Changes to a minibinder against a GCN5-related N-acetyltransferase

The target is a GCN5-related N-acetyltransferase from Micromonospora.

Target sequence: MASISTNVTVRQATPDDAGRLIGVLAETFLHDPVADWLIPDHDDRRFISYRYFTHIVGHGLQYGHVDMAADGSAAAIWYPRPEPSPAVAADHRVGVREATGTYAPKFVLIETMLESHHPPEVHHYLAYAAVSPGHQGRGTGTALLSNHHQQIDPLGMPAYVHATSTRNRDLYLRLGYLPGPSMVLPDGGPKIWRMWRAPLGITIPASFFTPHLSDR

Starting binder sequence: ETYDELLALMRKMLPTDMKSLGEDLRQAEERGNEALAAYIREQMAKGRAVFAEEIGRVEEEKRAAQ

This is the structural model for those sequences.
């Protein structure tokens, strides 16, 4: 059974990959509408994003499952939910506050909001995903995420993601994720789509999804 | 960073989020989608609990820093 496309090789990252992981995640984040809301100043955003994703990559390698394109052009950080210990959330909270400095209030706010909308069912959570701009539109994101889906589908494990842009929402829609009830960040912040994916061969009841809410 | 700024944002965000979910809940009820309505009510209750827990944590951190 092939788990990747012939054009993109996907593998699990190791600590030796940290620099490449930080790079692709931080660079992609600079252009995300949520990042603009969190850190409007472009110089601060660049500096803070590097510090933030240094923490995120370390945390993901320790507590999560990190996949990457073999050439370093894409990364995904997955976590099991519910979290297996309180240390996962506690270490994340400390690291985020340390990395974001004076921007910490908005980061804590968005994370509290995301947690409040997080489904309670057992699932794998795609916490971060990035594809380098030069590799977008080439199937890299599909290969990256399909690799994980192929591993969890035989286990009957659903997947969940918060999409922060219409580009990412459209990718997740093509991969079988369906949007649930919406959320909107305050003070002119962007919309964030909650999206749920059933394992292959299992149908999520249609009552969780309505054409009006998904409007695709 | 200021703890008061974060507390103010959290207290502002919760009613905004409840209003958004309340609108979704009303639509689900109008369509007779009781499973979705029940799910949204559970999410609203979870949101109140998550924000209450985090507000308490921030208040404790503020007191410890003084």
């Amino acid at each position: 059974m092939a788990s990747i496309s012939t054009n993109v090789t996907v593998r699990q990252a190791t600590p030796d990959d940290a620099g490449r992981l930080i790079g692709v995640l931080a660079e992609t984040f600079l252009h995300d509408p949520v990042a603009d809301w969190l850190i409007p100043d472009h110089d601060d955003r660049r500096f803070i994003s590097y510090r933030y994703f240094t923490h995120i990559v370390g945390h993901g390698l320790q507590y999560g499952h990190v996949d990457m394109a073999a050439d370093g052009s894409a990364a995904a950080i997955w976590y099991p939910r519910p979290e297996p210990s309180p240390a996962v959330a506690a270490d994340h909270r400390v690291g985020v506050r340390e990395a974001t400095g004076t921007y910490a209030p908005k980061f804590v706010l968005i994370e509290t909001m995301l947690e409040s909308h997080h489904p309670p069912e057992v699932h794998h959570y795609l916490a971060y995903a990035a594809v380098s701009p030069g590799h977008q539109g080439r199937g890299t994101g599909t290969a990256l995420l399909s690799n994980h889906h192929q591993q969890i589908d035989p286990l009957g494990m659903p997947a969940y993601v918060h999409a922060t842009s219409t580009r990412n929402r459209d990718l997740y829609l093509r991969l079988g994720y369906l949007p649930g009830p919406s959320m909107v960040l305050p003070d002119g912040g962007p919309k964030i789509w909650r999206m749920w994916r059933a394992p292959l061969g299992i149908t999520i009841p249609a009552s969780f999804f309505t054409p009006h809410l998904s409007d695709r | 960073e200021t703890y008061d700024e974060l507390l103010a944002l959290m207290r502002k965000m919760l009613p905004t989020d409840m209003k958004s979910l309340g609108e979704d809940l009303r639509q689900a009820e109008e369509r007779g989608n009781e499973a979705l309505a029940a799910y949204i009510r559970e999410q609203m209750a979870k949101g109140r609990a998550v924000f209450a827990e985090e507000i308490g944590r921030v208040e404790e951190e503020k007191r410890a820093a003084q």

All structures and effects are computed, not measured, with each effect judged by comparing predicted interfaces.

1. Changing binder Glu54 to Tyr is predicted to be damaging. In the starting design, this helix 2 glutamate forms a salt bridge with target Arg93 and rests against target Thr112. The mutant has no reliable pose, possibly because tyrosine cannot supply the negative charge. The starting sequence remains the working design.

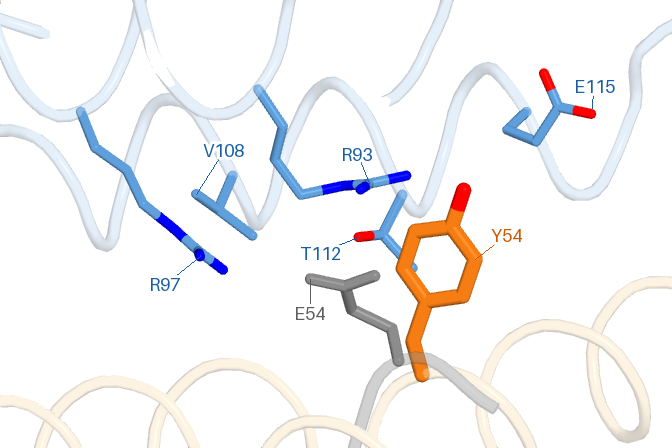
Binder Glu54 to Tyr near target Arg93, Arg97 and Thr112, with the old side chain gray, the new one orange and target residues blue. Dashes in these pictures mark polar contacts in a single prediction; the description keeps to bonds found in a majority of the models.

2. The mutant combining Leu6 to Arg, Lys12 to Arg, Arg31 to Leu and Arg57 to His is predicted to be damaging. It cannot be placed with confidence. Binder Leu6 lies against target Pro105 and Val108, a nonpolar patch that may suit arginine poorly, although no change is isolated.

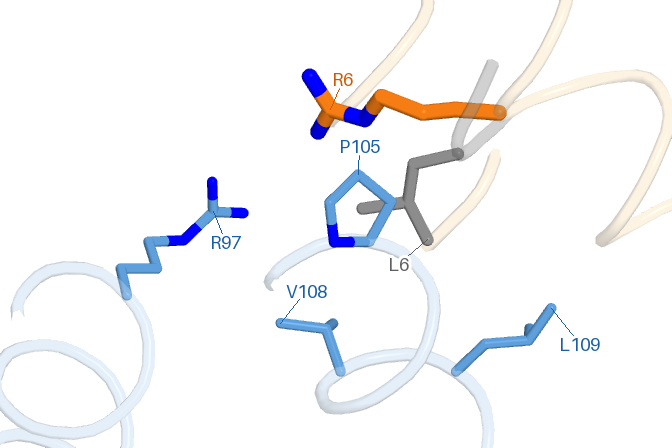
Binder Leu6 to Arg beside target Pro105, Val108 and Leu109.

3. Together, Tyr3 to Phe, Leu7 to Phe, Gln43 to Lys and Val50 to Glu are predicted to be severely damaging. Of the original residues, only Val50 makes substantial contact, with target Ser116. Adding charges nearby may be unfavorable, but the mutant's position is too uncertain to tell.

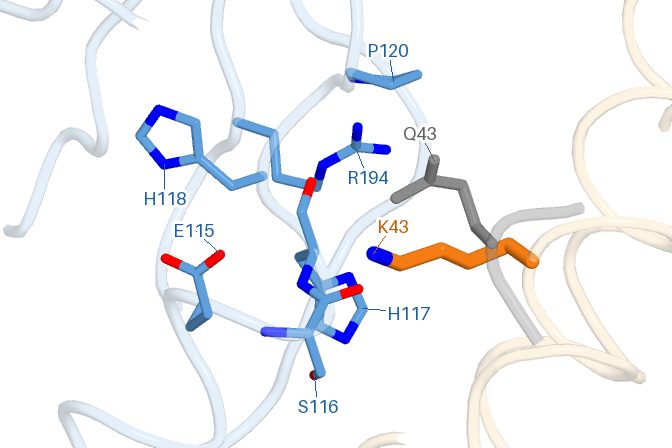
Binder Gln43 to Lys, overlaid on the earlier pose, near target Ser116, His117 and Arg194.

4. A damaging effect is predicted for Tyr3 to Ile, Glu5 to Leu, Leu36 to Asp and Lys46 to Met. No dependable pose emerges. Methionine cannot reproduce the hydrogen bond from binder Lys46 to the backbone of target His118, which is one possible cause among several.

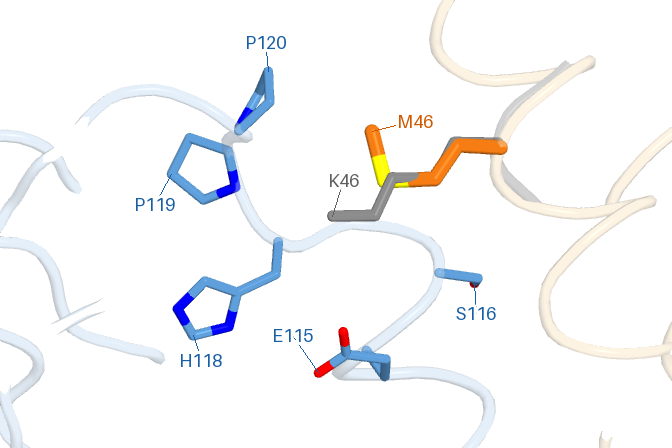
Binder Lys46 to Met beside target Ser116 and His118.

5. Combining Glu1 to Met, Met13 to Arg, Asp17 to Gly and Val50 to Glu is predicted to be strongly damaging, and the pose is unresolved. Binder Met13 normally sits among target Leu109, Met113 and Pro186. Arginine would bring charge into this hydrophobic patch, while glycine could loosen helix 1.

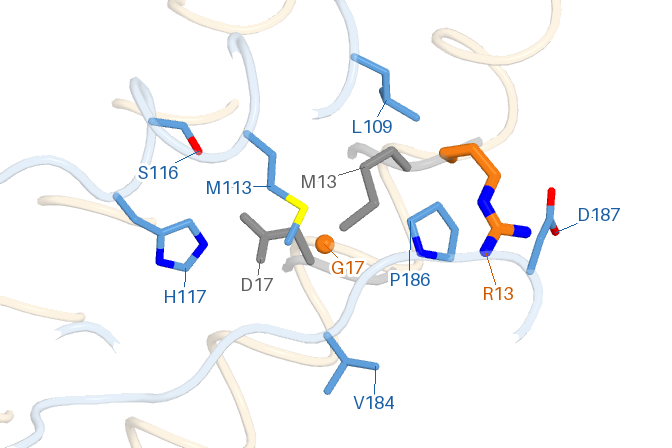
Binder Met13 to Arg and Asp17 to Gly, overlaid on the earlier pose, near target Leu109, Met113 and His117.

6. The changes Tyr3 to Lys, Asp17 to Gln, Ser20 to Leu and Arg31 to Glu are jointly predicted to be very damaging. In the working design, Asp17 hydrogen-bonds to target His117, while the other residues make little or no contact. Without a credible pose for the mutant, the cause stays open.

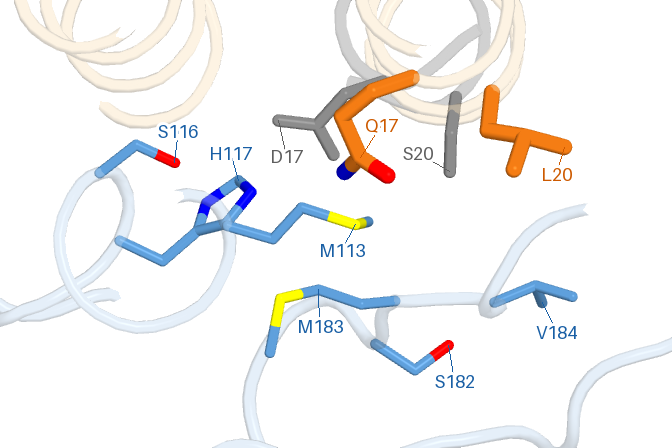
Binder Asp17 to Gln and Ser20 to Leu near target His117 and Ser182.

7. With Glu1 to Val, Tyr3 to His, Leu21 to Val and Arg57 to Ala, the predicted effect is damaging and the placement uncertain. Alanine removes a positive charge close to target Arg93, but any benefit is outweighed, perhaps by shortening binder Leu21, which leans on target His117.

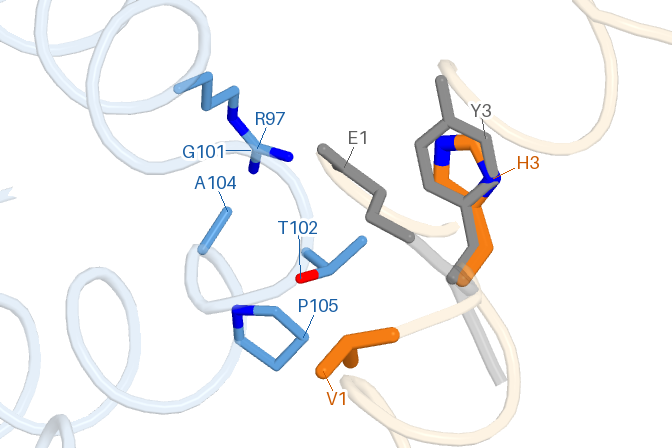
Binder Glu1 to Val and Tyr3 to His, overlaid on the earlier pose, near target Thr102 and Pro105.

8. The combination of Glu1 to Met, Asn33 to Asp, Ala35 to Lys and Phe51 to Leu is predicted to be highly advantageous. Binder Phe51 contacts target Leu109, Thr112, Met113 and Ser116, whereas Leu51 keeps only Met113, and the binder shifts. Its Met1 now reaches target Lys106, its Leu9 meets target Trp37, and its Thr16 meets target Val184 and Pro186, while some helix 1 contacts with target Pro105 and Val108 disappear. The smaller leucine may allow better seating, but the credit cannot be divided. All four changes enter the working design.

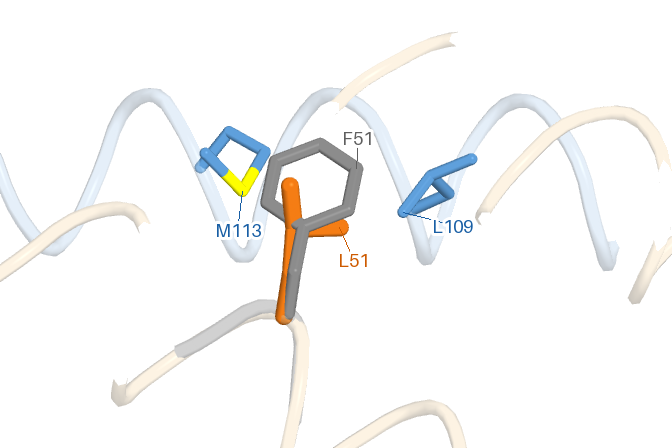
Binder Phe51 to Leu near target Leu109 and Met113, with the old binder overlaid on the new pose.

9. Leu9 to Phe is predicted to be severely damaging. The helix 1 leucine fits against target Trp37, Lys106 and Leu109, of which phenylalanine retains only Lys106. Binder Ser20 also loses a hydrogen bond to target Ser182. The rigid ring apparently fits this site less well.

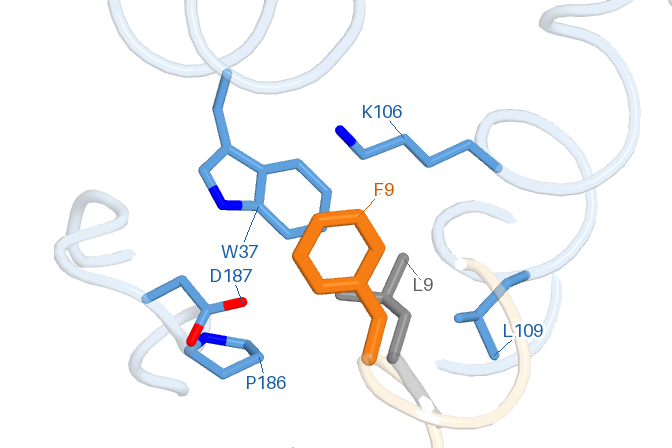
Binder Leu9 to Phe among target Trp37, Lys106 and Leu109.

10. A strongly damaging effect is predicted for Thr16 to Trp, Tyr39 to Ser, Lys46 to Gln and Leu51 to Lys. Every replaced residue touches the target, and the mutant finds no reliable position. Bulk beside target Val184, lost contact with target Pro181 and charge beside target Met113 could each contribute.

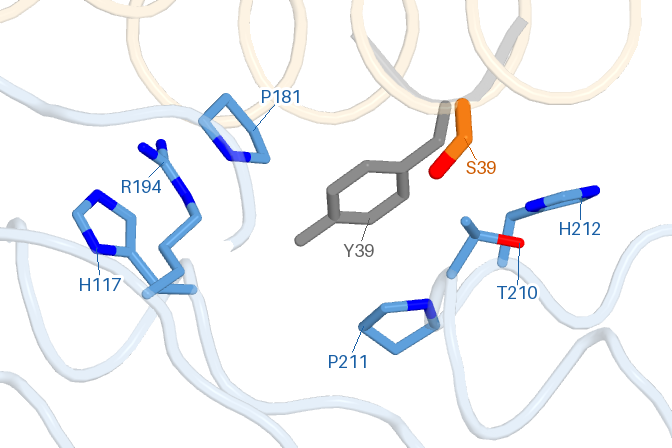
Binder Tyr39 to Ser, overlaid on the earlier pose, near target Pro181 and Pro211.

11. On its own, Lys46 to Val is predicted to be damaging. Valine still touches target Ser116 but loses the lysine's hydrogen bond to that residue's backbone. This loss, or valine's weaker preference for helices, may account for the result.

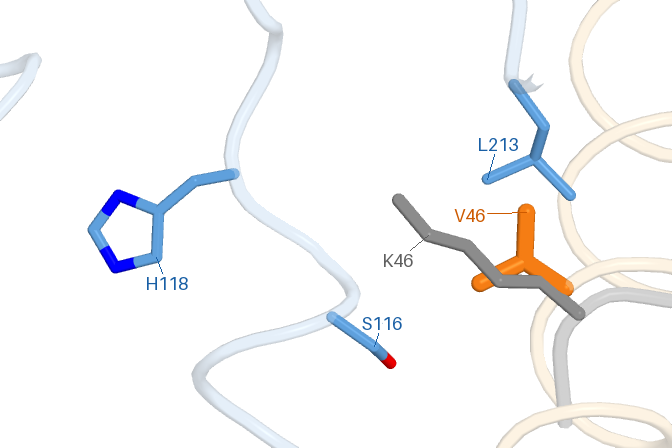
Binder Lys46 to Val beside target Ser116 and His118.

12. Tyr39 to Phe is predicted to be very damaging. The helix 2 ring stays against target Pro181 and exchanges target Pro211 for Phe208 and Phe209, while binder Gln43 gains contact with target His117. Only a hydroxyl is removed, and it makes no evident hydrogen bond to the target in this pose, so the contacts do not explain the penalty.

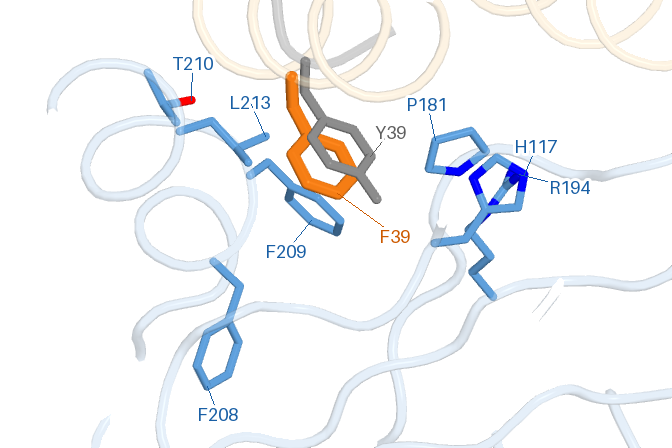
Binder Tyr39 to Phe near target Pro181, Phe208 and Phe209.

13. Changing Asp17 to Leu is predicted to be advantageous. The aspartate lies against target Met183, whereas leucine meets target Met113, plausibly a better match between nonpolar side chains. The pose shifts: binder Leu9 gains target Pro186 and Asp187, and binder Met10 gains target Pro105, while binder Met1 and Thr16 lose the contacts acquired in mutant 8. Leu17 joins the working design.

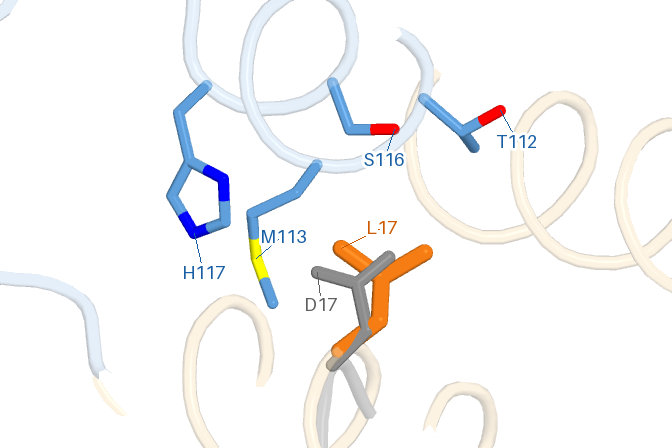
Binder Asp17 to Leu near target Met113 and His117, with the old binder overlaid on the new pose.

14. Taken together, Leu6 to Lys, Leu9 to Trp, Ser20 to Glu and Ile40 to Val are predicted to be damaging. Binder Lys6 and Trp9 form hydrogen bonds to target Thr102 and Asp187, respectively, and binder Val40 settles against target Phe208. However, position 9 loses target Pro186, position 20 loses its hydrogen bond to target His117, and binder Glu54 leaves target Pro105. The new contacts seem not to compensate.

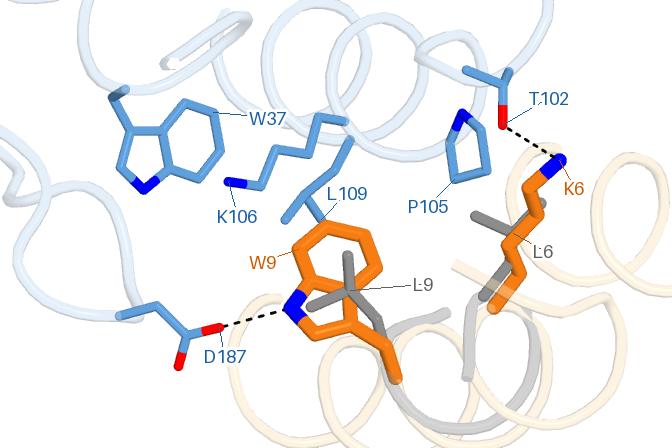
Binder Leu9 to Trp and Leu6 to Lys near target Trp37, Thr102 and Asp187, with the old binder overlaid on the new pose.

15. For Leu17 to Arg, the predicted effect is severely damaging. Arginine keeps contact with target Met113 and adds a hydrogen bond to target Thr112, but binder Leu51 loses target Leu109 and Thr112, and binder Glu54 loses target Pro105. The long, charged side chain probably disturbs the seating of helix 2.

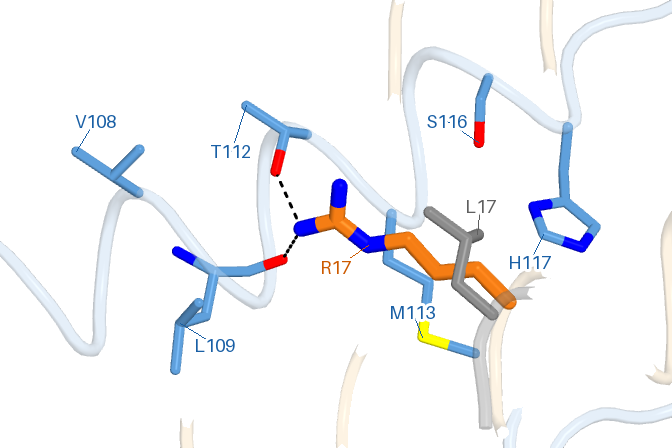
Binder Leu17 to Arg beside target Leu109, Thr112 and Met113.

16. Gln27 to Tyr is predicted to be tolerated, with essentially no effect. The helix 1 glutamine only grazes target His212, while tyrosine lies against both target Thr210 and His212. Extra contact here appears to add little, and the change is not kept.

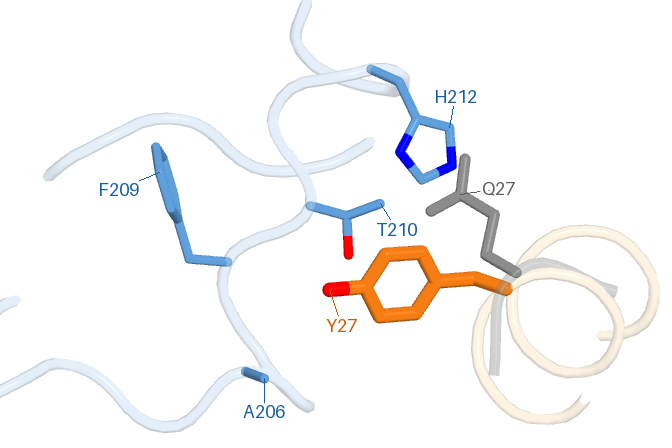
Binder Gln27 to Tyr near target Thr210 and His212.

17. Glu54 to Asp is predicted to be tolerated, a neutral exchange. Aspartate preserves the salt bridge with target Arg97 and the contact with target Val108, although it loses target Pro105 and binder Leu51 loses target Leu109. Charge may matter more than length here, consistent with mutant 1. The working design keeps Glu54.

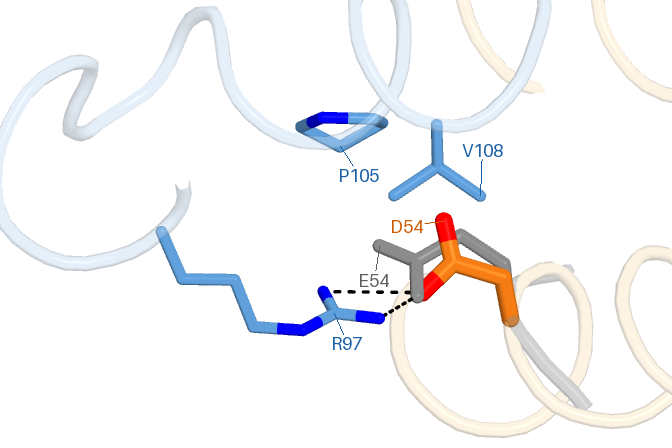
Binder Glu54 to Asp beside target Arg97, Pro105 and Val108.

18. The set Leu9 to Ile, Leu21 to Ser, Tyr39 to Phe and Glu54 to Leu is predicted to be strongly damaging, leaving no trustworthy pose. It removes the charge that pairs with target Arg97 and the hydroxyl of Tyr39, a binder residue that now hydrogen-bonds to the backbone of target His118. Both replaced leucines also sit in the interface, so no single cause can be assigned.

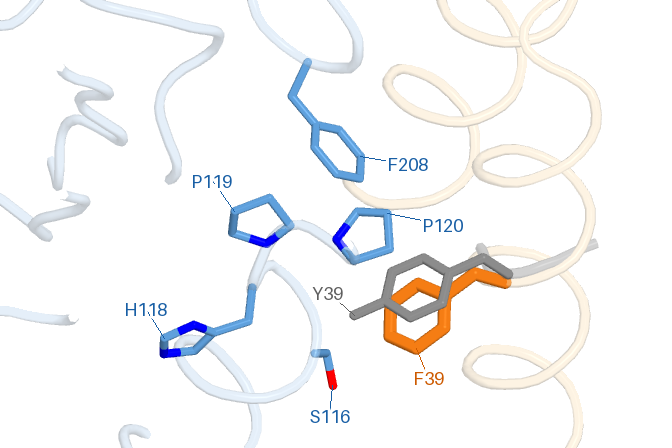
Binder Tyr39 to Phe, overlaid on the earlier pose, near target His118, Pro119 and Pro120.

The best design overall is mutant 13, which carries Glu1 to Met, Asp17 to Leu, Asn33 to Asp, Ala35 to Lys and Phe51 to Leu. Its interface is confidently modelled and predicted to be far better than the starting one.

Final binder sequence: MTYDELLALMRKMLPTLMKSLGEDLRQAEERGDEKLAAYIREQMAKGRAVLAEEIGRVEEEKRAAQ

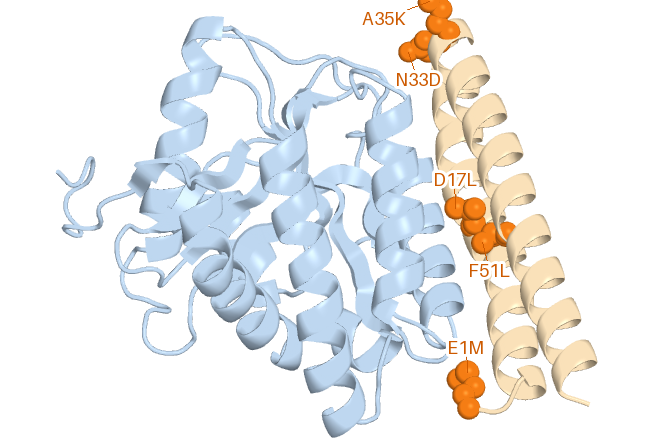
The final complex, with the target pale blue, the binder pale orange and side chains that differ from the start as orange spheres.

The predictions favor a nonpolar binder face, formed by Leu6, Leu9, Met10, Met13, Leu17 and Leu51, over target Trp37, Pro105, Leu109, Thr112, Met113 and Pro186. The clearest evidence is for leucine at binder positions 9 and 17, where single changes isolate the effect.

Around this face, they favor an acidic residue at binder position 54, opposite target Arg97, along with tyrosine over phenylalanine at 39 and lysine over valine at 46. The final model also pairs binder Lys12 with target Asp187 and binder Asp24 with target Arg194, and shows hydrogen bonds from binder Ser20, Arg31 and Gln43, though none of these residues is tested alone.

The predictions disfavor phenylalanine at binder position 9, charge at 17 and tyrosine at 54. They also give no automatic reward for a new contact, particularly when existing nonpolar contacts are lost in exchange.